# Side-chain substitutions in a minibinder against a STAS/SEC14 domain

A helical leucine, surrounded in the starting model by nonpolar binder side chains, was the most distinctive residue of the site studied here. The target was a STAS/SEC14 domain-containing protein from Sphingomonadales, and the binder was a 91-residue minibinder with three helices.

Target sequence: MFEITVDHERRLLRIVMHGFWDTEIMTAYSKAVREKLGELQRTVGCGYILINMVDYPIQSKEVAEGHAANLRIVKGRGEARVALVMQSALSKLQAARVAFDTGHSTFHSEAEALAWLFPEPRPPE

Starting design: MKDFKKILESLLEALDKLAKLLNEKVDKKKAKKINKKVAKQVDKKYDKMIKNYKIVLNGDSDESKEAKKEIKKLGKEIKDIFDEYIDELEN

Here is the predicted structure of the unmutated complex.
Amino acid sequence: MFEITVDHERRLLRIVMHGFWDTEIMTAYSKAVREKLGELQRTVGCGYILINMVDYPIQSKEVAEGHAANLRIVKGRGEARVALVMQSALSKLQAARVAFDTGHSTFHSEAEALAWLFPEPRPPE
Amino acid sequence: MKDFKKILESLLEALDKLAKLLNEKVDKKKAKKINKKVAKQVDKKYDKMIKNYKIVLNGDSDESKEAKKEIKKLGKEIKDIFDEYIDELEN
Repeated sequence: MFEITVDHERRLLRIVMHGFWDTEIMTAYSKAVREKLGELQRTVGCGYILINMVDYPIQSKEVAEGHAANLRIVKGRGEARVALVMQSALSKLQAARVAFDTGHSTFHSEAEALAWLFPEPRPPE
Repeated sequence: MKDFKKILESLLEALDKLAKLLNEKVDKKKAKKINKKVAKQVDKKYDKMIKNYKIVLNGDSDESKEAKKEIKKLGKEIKDIFDEYIDELEN
């Protein structure tokens, strides 16, 4: 399953994924992400995506390829800066197919991902 | 660089086969347990392989040569782990 949270102030989509997916869940996810990203782009502009995969086990090839396709579109259109959060080597390896080709950054924790997306947590003054 | 990409591709092919078996041959609860077992055996090896890849990118000639040897060794070890689970699940 997945949850998508929109943070308009930071222009951020926060996504949490967990469990084993089938293609039906993958299709619903792809549609939901496109809708939320479109809404964000129309309101506050190009933004940031954080994808938390900490509880996301290795997926079928079909699901993994669906994620790869989504991330290639985001990269190709310059729609958002993407940070992936994963702690398992299996997740990192499965994501390497996409991260290697697209250059999306991966992190061990949400804290590290957020620091990379937003390097100044408060104003200088 | 070319050798590392080939090693990754080999590991990804094995991982795809393992993922297919986990989705088709076992229920979700057992598949989750196997996923954790495999990850436990692979986590340190993979992290070390990536650390050595960073040395190849940033190191001098001697450091890069030793790091390339380590990458090949770790890649084989990880592949052997995947192949062992694949064999068990296919039989």

That leucine, the target's Leu90, shared a helical stretch with Ala89, Leu93, Arg97 and Phe100, while target loops contributed Phe20, Pro57, Ile58 and Ser88. All structures and outcomes were computed, and none was confirmed by experiment. Each variant was built on and compared with the reference, the best design so far. Substitutions always refer to the binder.

## 1. Asn35Thr and Asp43Ser

In the second helix, Asn35 lay against the target's Pro57 and hydrogen-bonded to its Ile58 backbone, while Asp43 bonded to the backbone of target Ala89. The variant with Asn35Thr and Asp43Ser came out far behind in the prediction. Thr35 only grazed the target's Ile58 and Leu90, and Ser43 hardly reached Ala89. Both side chains were probably too short to keep the hydrogen bonds.

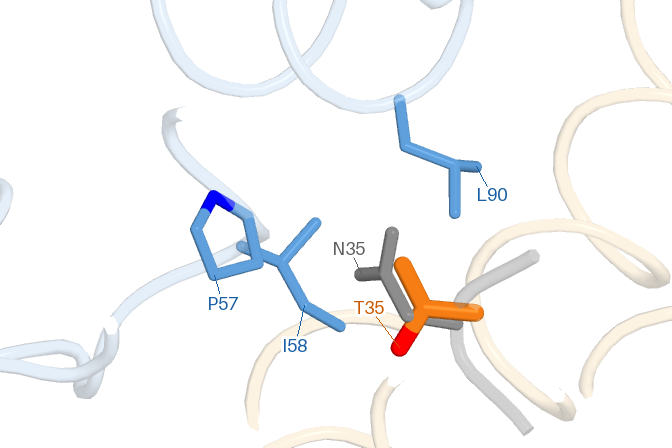
Asn35Thr beside target Pro57, Ile58 and Leu90, with the old side chain gray, the new one orange and target residues blue. Here and below, any dashes link polar atoms that lie close in one sampled model; only those that persist from model to model count as bonds in the text.

## 2. Leu15Trp and Phe82Leu

Leu15Trp replaced a first-helix residue touching the target's Ile58, Leu93 and Gln94, and Phe82Leu a third-helix residue touching its Leu90 and Leu93. The pair scored far below the reference, and the binder could not be placed reliably. A bulky indole may have crowded the middle of the interface, although the substitutions were not separated.

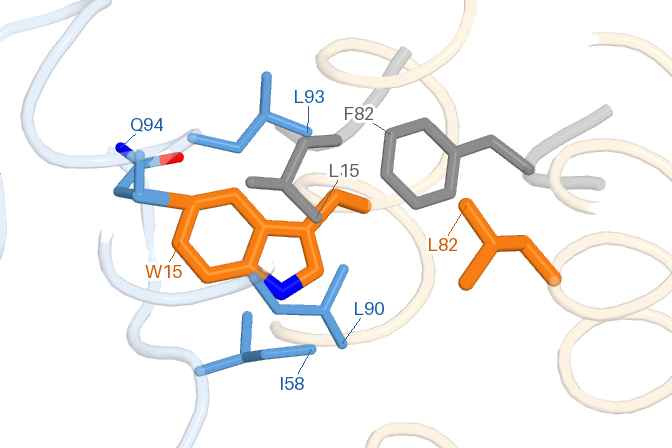
Leu15Trp and Phe82Leu with target Ile58, Leu90, Leu93 and Gln94.

## 3. Lys32Phe and Phe82Tyr

Lys32Phe altered a second-helix residue that merely brushed the target's Phe20, while Phe82Tyr added a hydroxyl to the ring facing its Leu90 and Leu93. This variant was predicted to bind much more weakly. With no dependable model of the complex, a polar group stranded among leucines was only one possible explanation.

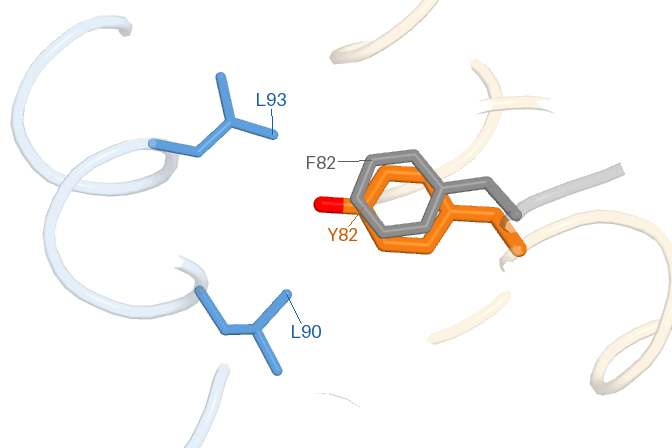
Phe82Tyr with target Leu90 and Leu93.

## 4. Leu11Ala and Phe82Arg

Leu11, on the first helix, shared the target's Leu93 with Phe82. Combining Leu11Ala with Phe82Arg was predicted to be very harmful, and the binding orientation became uncertain. Trimming one nonpolar side chain and charging the other plausibly disrupted both the cover over that leucine and the binder's own core.

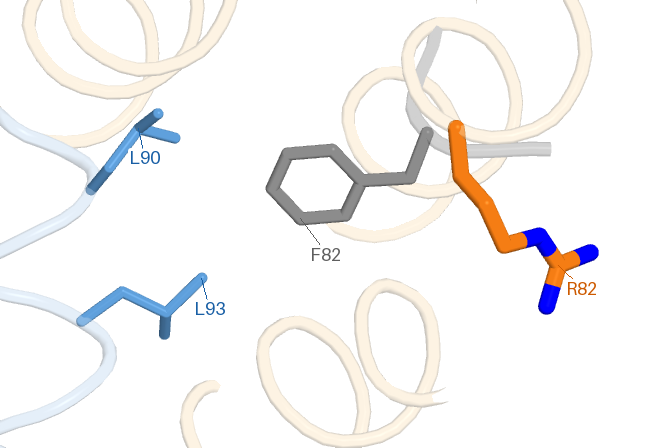
Phe82Arg near target Leu90 and Leu93, with the variant laid onto the earlier design's pose.

## 5. Leu22Phe and Val38Thr

Leu22Phe enlarged a first-helix contact with the target's Ile58, and Val38Thr made a second-helix contact with its Leu90 more polar. The variant scored far below the reference. Phe22 kept Ile58 and reached the target's Phe20, and Thr38 still met Leu90, but the binder's Val42 lost that leucine. A hydroxyl may have suited this nonpolar patch poorly, or the ring may have shifted the helices.

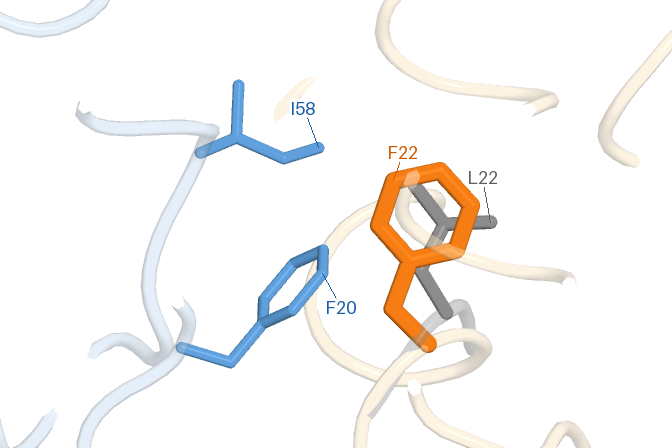
Leu22Phe with target Phe20 and Ile58.

## 6. Asn35His and Ala39Asp

Asn35His changed the residue bonded to the target's Ile58 backbone, and Ala39Asp, one turn along, changed a small contact with its Leu90. The variant came out ahead in the prediction and became the reference.

His35 kept the backbone bond and rested against the target's Pro57, Ile58 and Leu90. Asp39 hydrogen-bonded to the target's Ser88 and to the backbone of Ala89 and Leu90. Backbone amides at the start of a helix lack partners within it, so a carboxylate probably served as a cap. Either substitution could have driven the gain, which came despite the loss of a salt bridge between binder Asp47 and target Lys92.

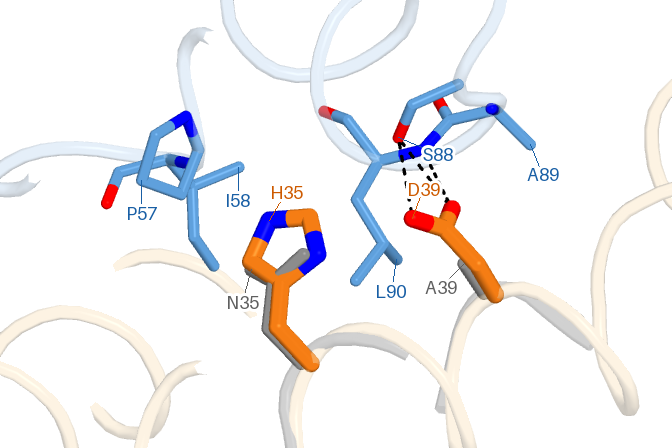
Asn35His and Ala39Asp with target Pro57, Ile58, Ser88, Ala89 and Leu90.

## 7. Ala31Lys and Asp43Phe

Ala31Lys lengthened a second-helix residue lying against the target's Phe20, and Asp43Phe replaced the partner of its Ala89 backbone. Together they were predicted to be harmful. Lys31 still touched Phe20, Phe43 scarcely met Ala89, and the binder's Leu22 left the target's Ile58. The larger side chains apparently found little new surface to offset what was lost.

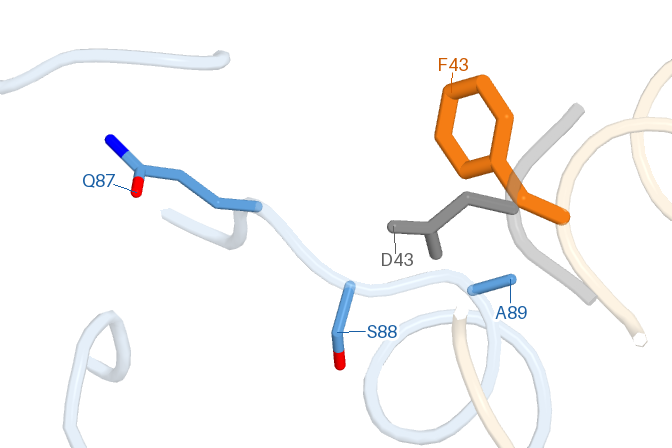
Asp43Phe with target Gln87, Ser88 and Ala89.

## 8. Ala19Phe and His35Phe

Ala19, on the first helix, touched the target's Ile58 and His35 bonded to its backbone. With Ala19Phe and His35Phe, the binder was predicted to bind more weakly. Phe19 spread across the target's Phe20, Ile58, Gln59 and Ser60, but Phe35 retained only nonpolar contact with Ile58, and the binder's Leu22 and Ala31 lost their partners. Extra aromatic surface seemingly did not make up for the missing hydrogen bond and disturbed packing.

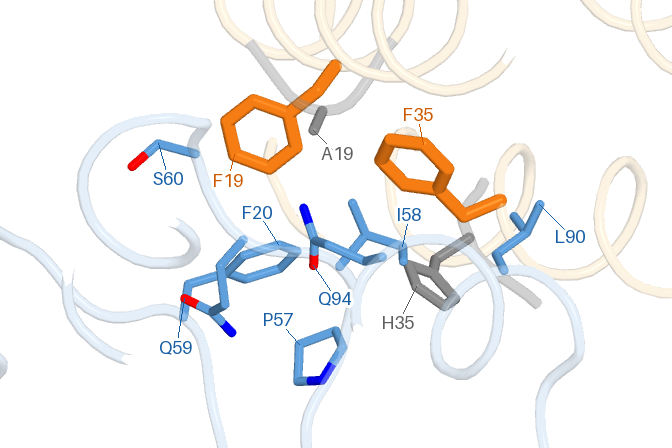
Ala19Phe and His35Phe with target Phe20, Pro57, Ile58, Gln59, Ser60, Leu90 and Gln94.

## 9. Asn23Gln and His35Arg

Asn23Gln extended a first-helix residue touching the target's Phe20 and Ser60, and His35Arg again replaced the histidine beside its Ile58. The variant scored below the reference. Gln23 kept only Phe20, while Arg35 lay against Phe20 and Ile58 without the backbone bond. Arginine can donate hydrogen bonds, but was probably too long to make this one.

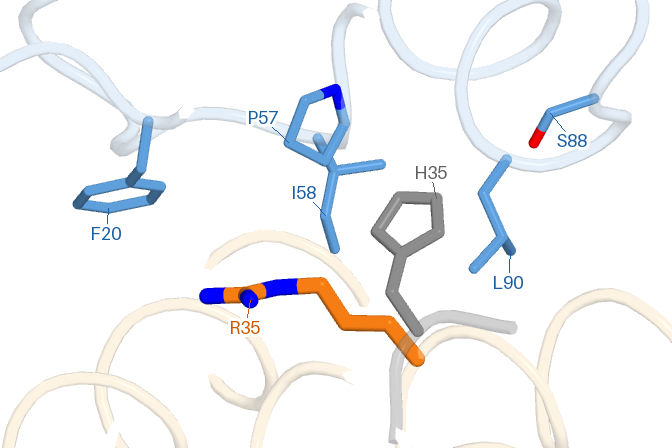
His35Arg with target Phe20, Pro57, Ile58, Ser88 and Leu90.

## 10. Met1Ser and Asn23Ile

Met1Ser changed the amino terminus, which had no lasting target contact, and Asn23Ile changed the residue beside the target's Phe20 and Ser60. This variant was predicted to bind more tightly and became the reference. Ser1 stayed clear of the target and Ile23 kept both partners, so the contacts offered no clear explanation, though isoleucine may have complemented the aromatic ring better. The binder's Asp43 lost its bond to target Ala89, suggesting that this bond was dispensable here.

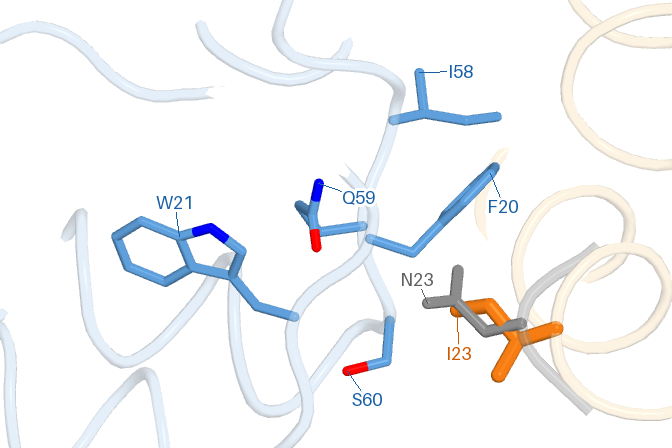
Asn23Ile with target Phe20, Trp21, Ile58, Gln59 and Ser60.

## 11. Leu15Trp and Asp43Leu

Leu15 now touched the target's Ile58, Leu90, Leu93 and Gln94, whereas Asp43 only skimmed its Ala89. Leu15Trp with Asp43Leu came out far behind in the prediction, yielding no trustworthy binding geometry. Tryptophan had now given this result with different accompanying substitutions, strengthening the inference that it was too large for position 15.

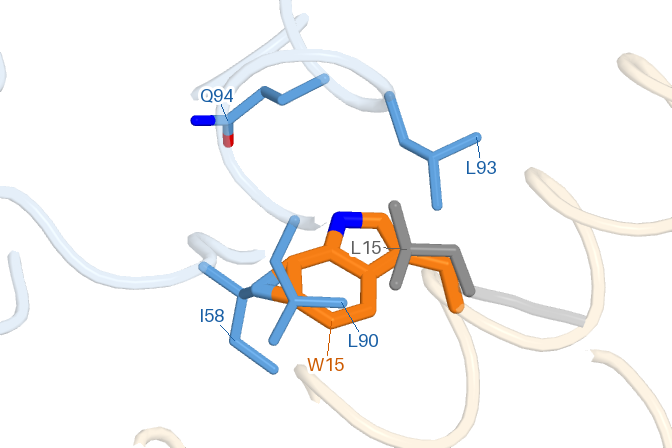
Leu15Trp with target Ile58, Leu90, Leu93 and Gln94.

## 12. Glu9Asp and Ser64Ala

Neither Glu9 on the first helix nor Ser64 on the third made persistent contact with the target. Glu9Asp and Ser64Ala together were predicted to be harmless, scoring about level with the reference, which was retained. The new residues also stayed off the interface, as expected for conservative substitutions at these positions.

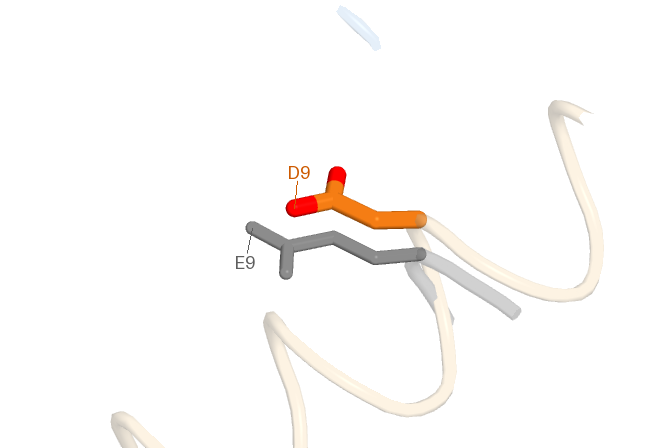
Glu9Asp, with no target residue close enough to be drawn.

## 13. Ala31Tyr and Asp39Tyr

Ala31Tyr replaced the small contact with the target's Phe20, and Asp39Tyr replaced the carboxylate bonded to its Ser88, Ala89 and Leu90. The variant scored far below the reference and had no well-defined placement. Tyrosine probably could not cap the target helix as aspartate had, and either ring may have obstructed close approach.

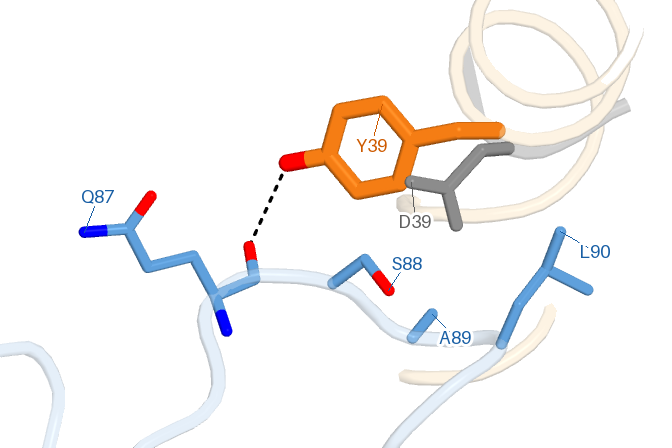
Asp39Tyr with target Gln87, Ser88, Ala89 and Leu90.

## 14. Asp16Glu and Phe82Val

Asp16Glu lengthened a first-helix residue touching the target's Lys61, and Phe82Val shortened the side chain against its Leu90 and Leu93. The prediction was essentially unchanged, and the reference stood. Glu16 kept Lys61, but Val82 no longer reached the target. The binder's Leu11 and Leu12 left target Leu93, while its Leu18, Ala19 and Leu22 gained contacts with the target's loops. These shifts may have balanced, and an aromatic ring at position 82 appeared unnecessary.

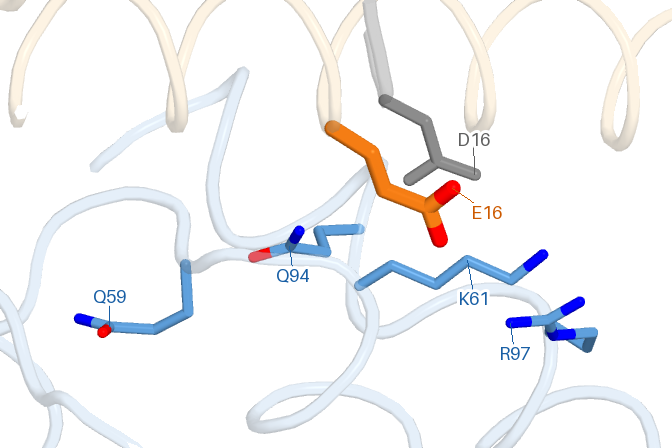
Asp16Glu with target Gln59, Lys61, Gln94 and Arg97.

## 15. Asp16Gly and Asp39Gly

Asp16Gly removed the side chain against the target's Lys61, and Asp39Gly removed the one bonded around its Ser88. Predicted binding was much weaker. Gly16 only brushed the target's Gln59 and Ser60, and Gly39 its Leu90. The binder's Asp43 regained its bond to target Ala89 without rescuing the variant. Loss of the cap was a likely cause, although glycines may also have loosened both binder helices.

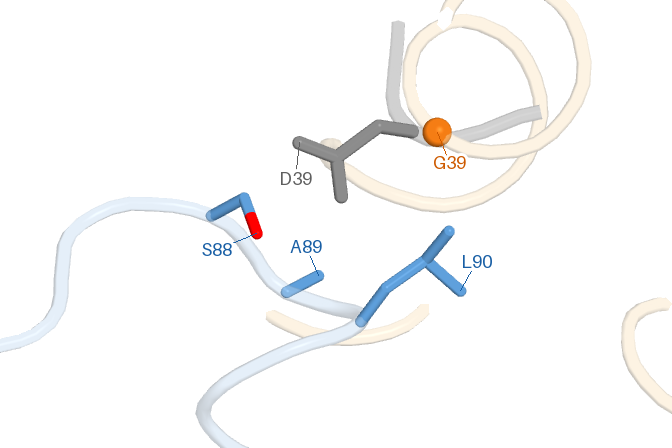
Asp39Gly with target Ser88, Ala89 and Leu90.

## 16. Asp47Ala and Phe82Met

In the current reference, Asp47 on the second helix again formed a salt bridge with the target's Lys92, and Phe82 touched its Leu90 and Leu93. The variant with Asp47Ala and Phe82Met scored above the reference and replaced it. Ala47 made no stable target contact, Met82 touched only Leu93, and the binder's Leu18 gained the target's Ile58. Flexible methionine may have let the helices settle, and alanine favors helix formation, but neither was tested alone. The salt bridge was evidently not required.

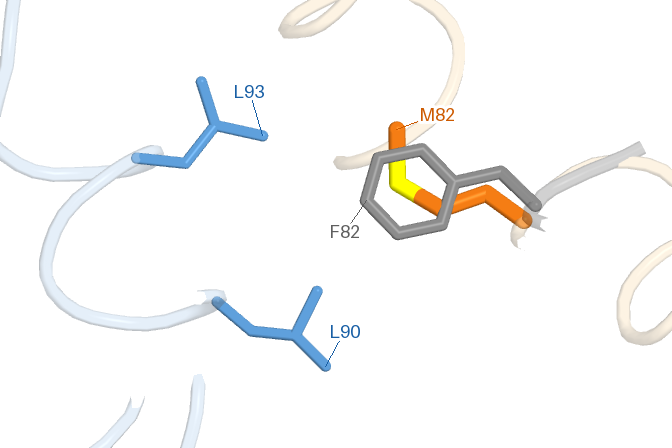
Phe82Met with target Leu90 and Leu93.

## 17. Leu15Glu and Leu18Ala

Leu15Glu put a charge among the target's Ile58, Leu90, Leu93 and Gln94, and Leu18Ala trimmed a first-helix contact with its Ile58. The pair was predicted to be strongly harmful. Glu15 hydrogen-bonded to the Gln94 backbone but lost Leu93, and Ala18 hardly reached Ile58. The binder's Leu12 and Leu22 also lost nonpolar contacts, and its Asp16 approached the like charge of target Glu62. New hydrogen bonding probably could not repay a buried carboxylate and thinner packing.

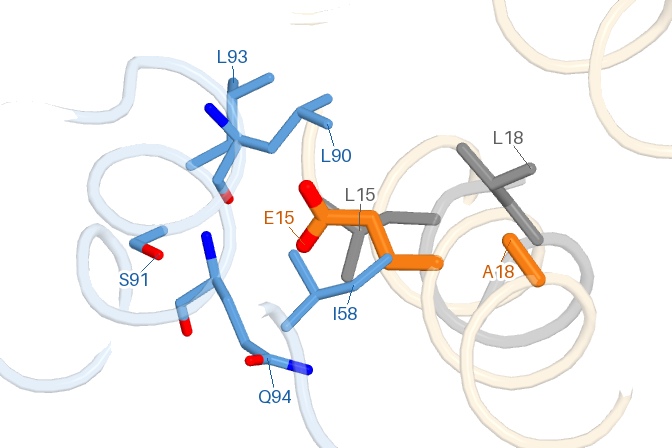
Leu15Glu and Leu18Ala with target Ile58, Leu90, Ser91, Leu93 and Gln94.

## The final design and the preferences of the site

Variant 16 was the best design overall, carrying Met1Ser, Asn23Ile, Asn35His, Ala39Asp, Asp47Ala and Phe82Met. It scored far above the starting design, and its interface was predicted with confidence.

Final design: SKDFKKILESLLEALDKLAKLLIEKVDKKKAKKIHKKVDKQVDKKYAKMIKNYKIVLNGDSDESKEAKKEIKKLGKEIKDIMDEYIDELEN

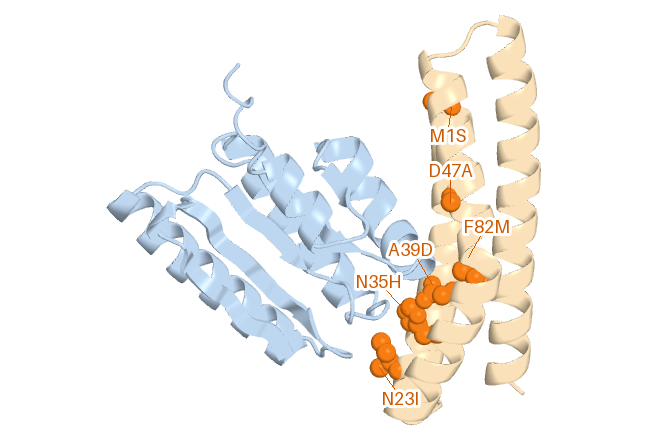
The final complex, with the target pale blue, the binder pale orange and side chains that differ from the start as orange spheres.

Because substitutions came in pairs, preferences at single positions remained inferences. The predictions favored an aliphatic surface over the target's Ile58, Leu90 and Leu93, centered on the binder's Leu15 and supported by Leu11, Leu12, Leu18, Leu22 and Val38. Position 82 favored a nonpolar side chain, with methionine in the best design. At the edges, the binder's Ile23 and Ala31 met target Phe20, its Tyr46 lay over target Ala89, Lys92 and Leu93, and its Phe4 and Tyr53 met target Phe100.

The favored polar residues were those reaching the target's backbone: histidine at binder position 35 for Ile58, and aspartate at 39 for the helix start beside Ser88. The salt bridge to target Lys92 was expendable. The predictions argued against tryptophan or charge at binder position 15, polar groups at 38 or 82, large side chains at 31, and any replacement at 35 or 39 that gave up their hydrogen bonds.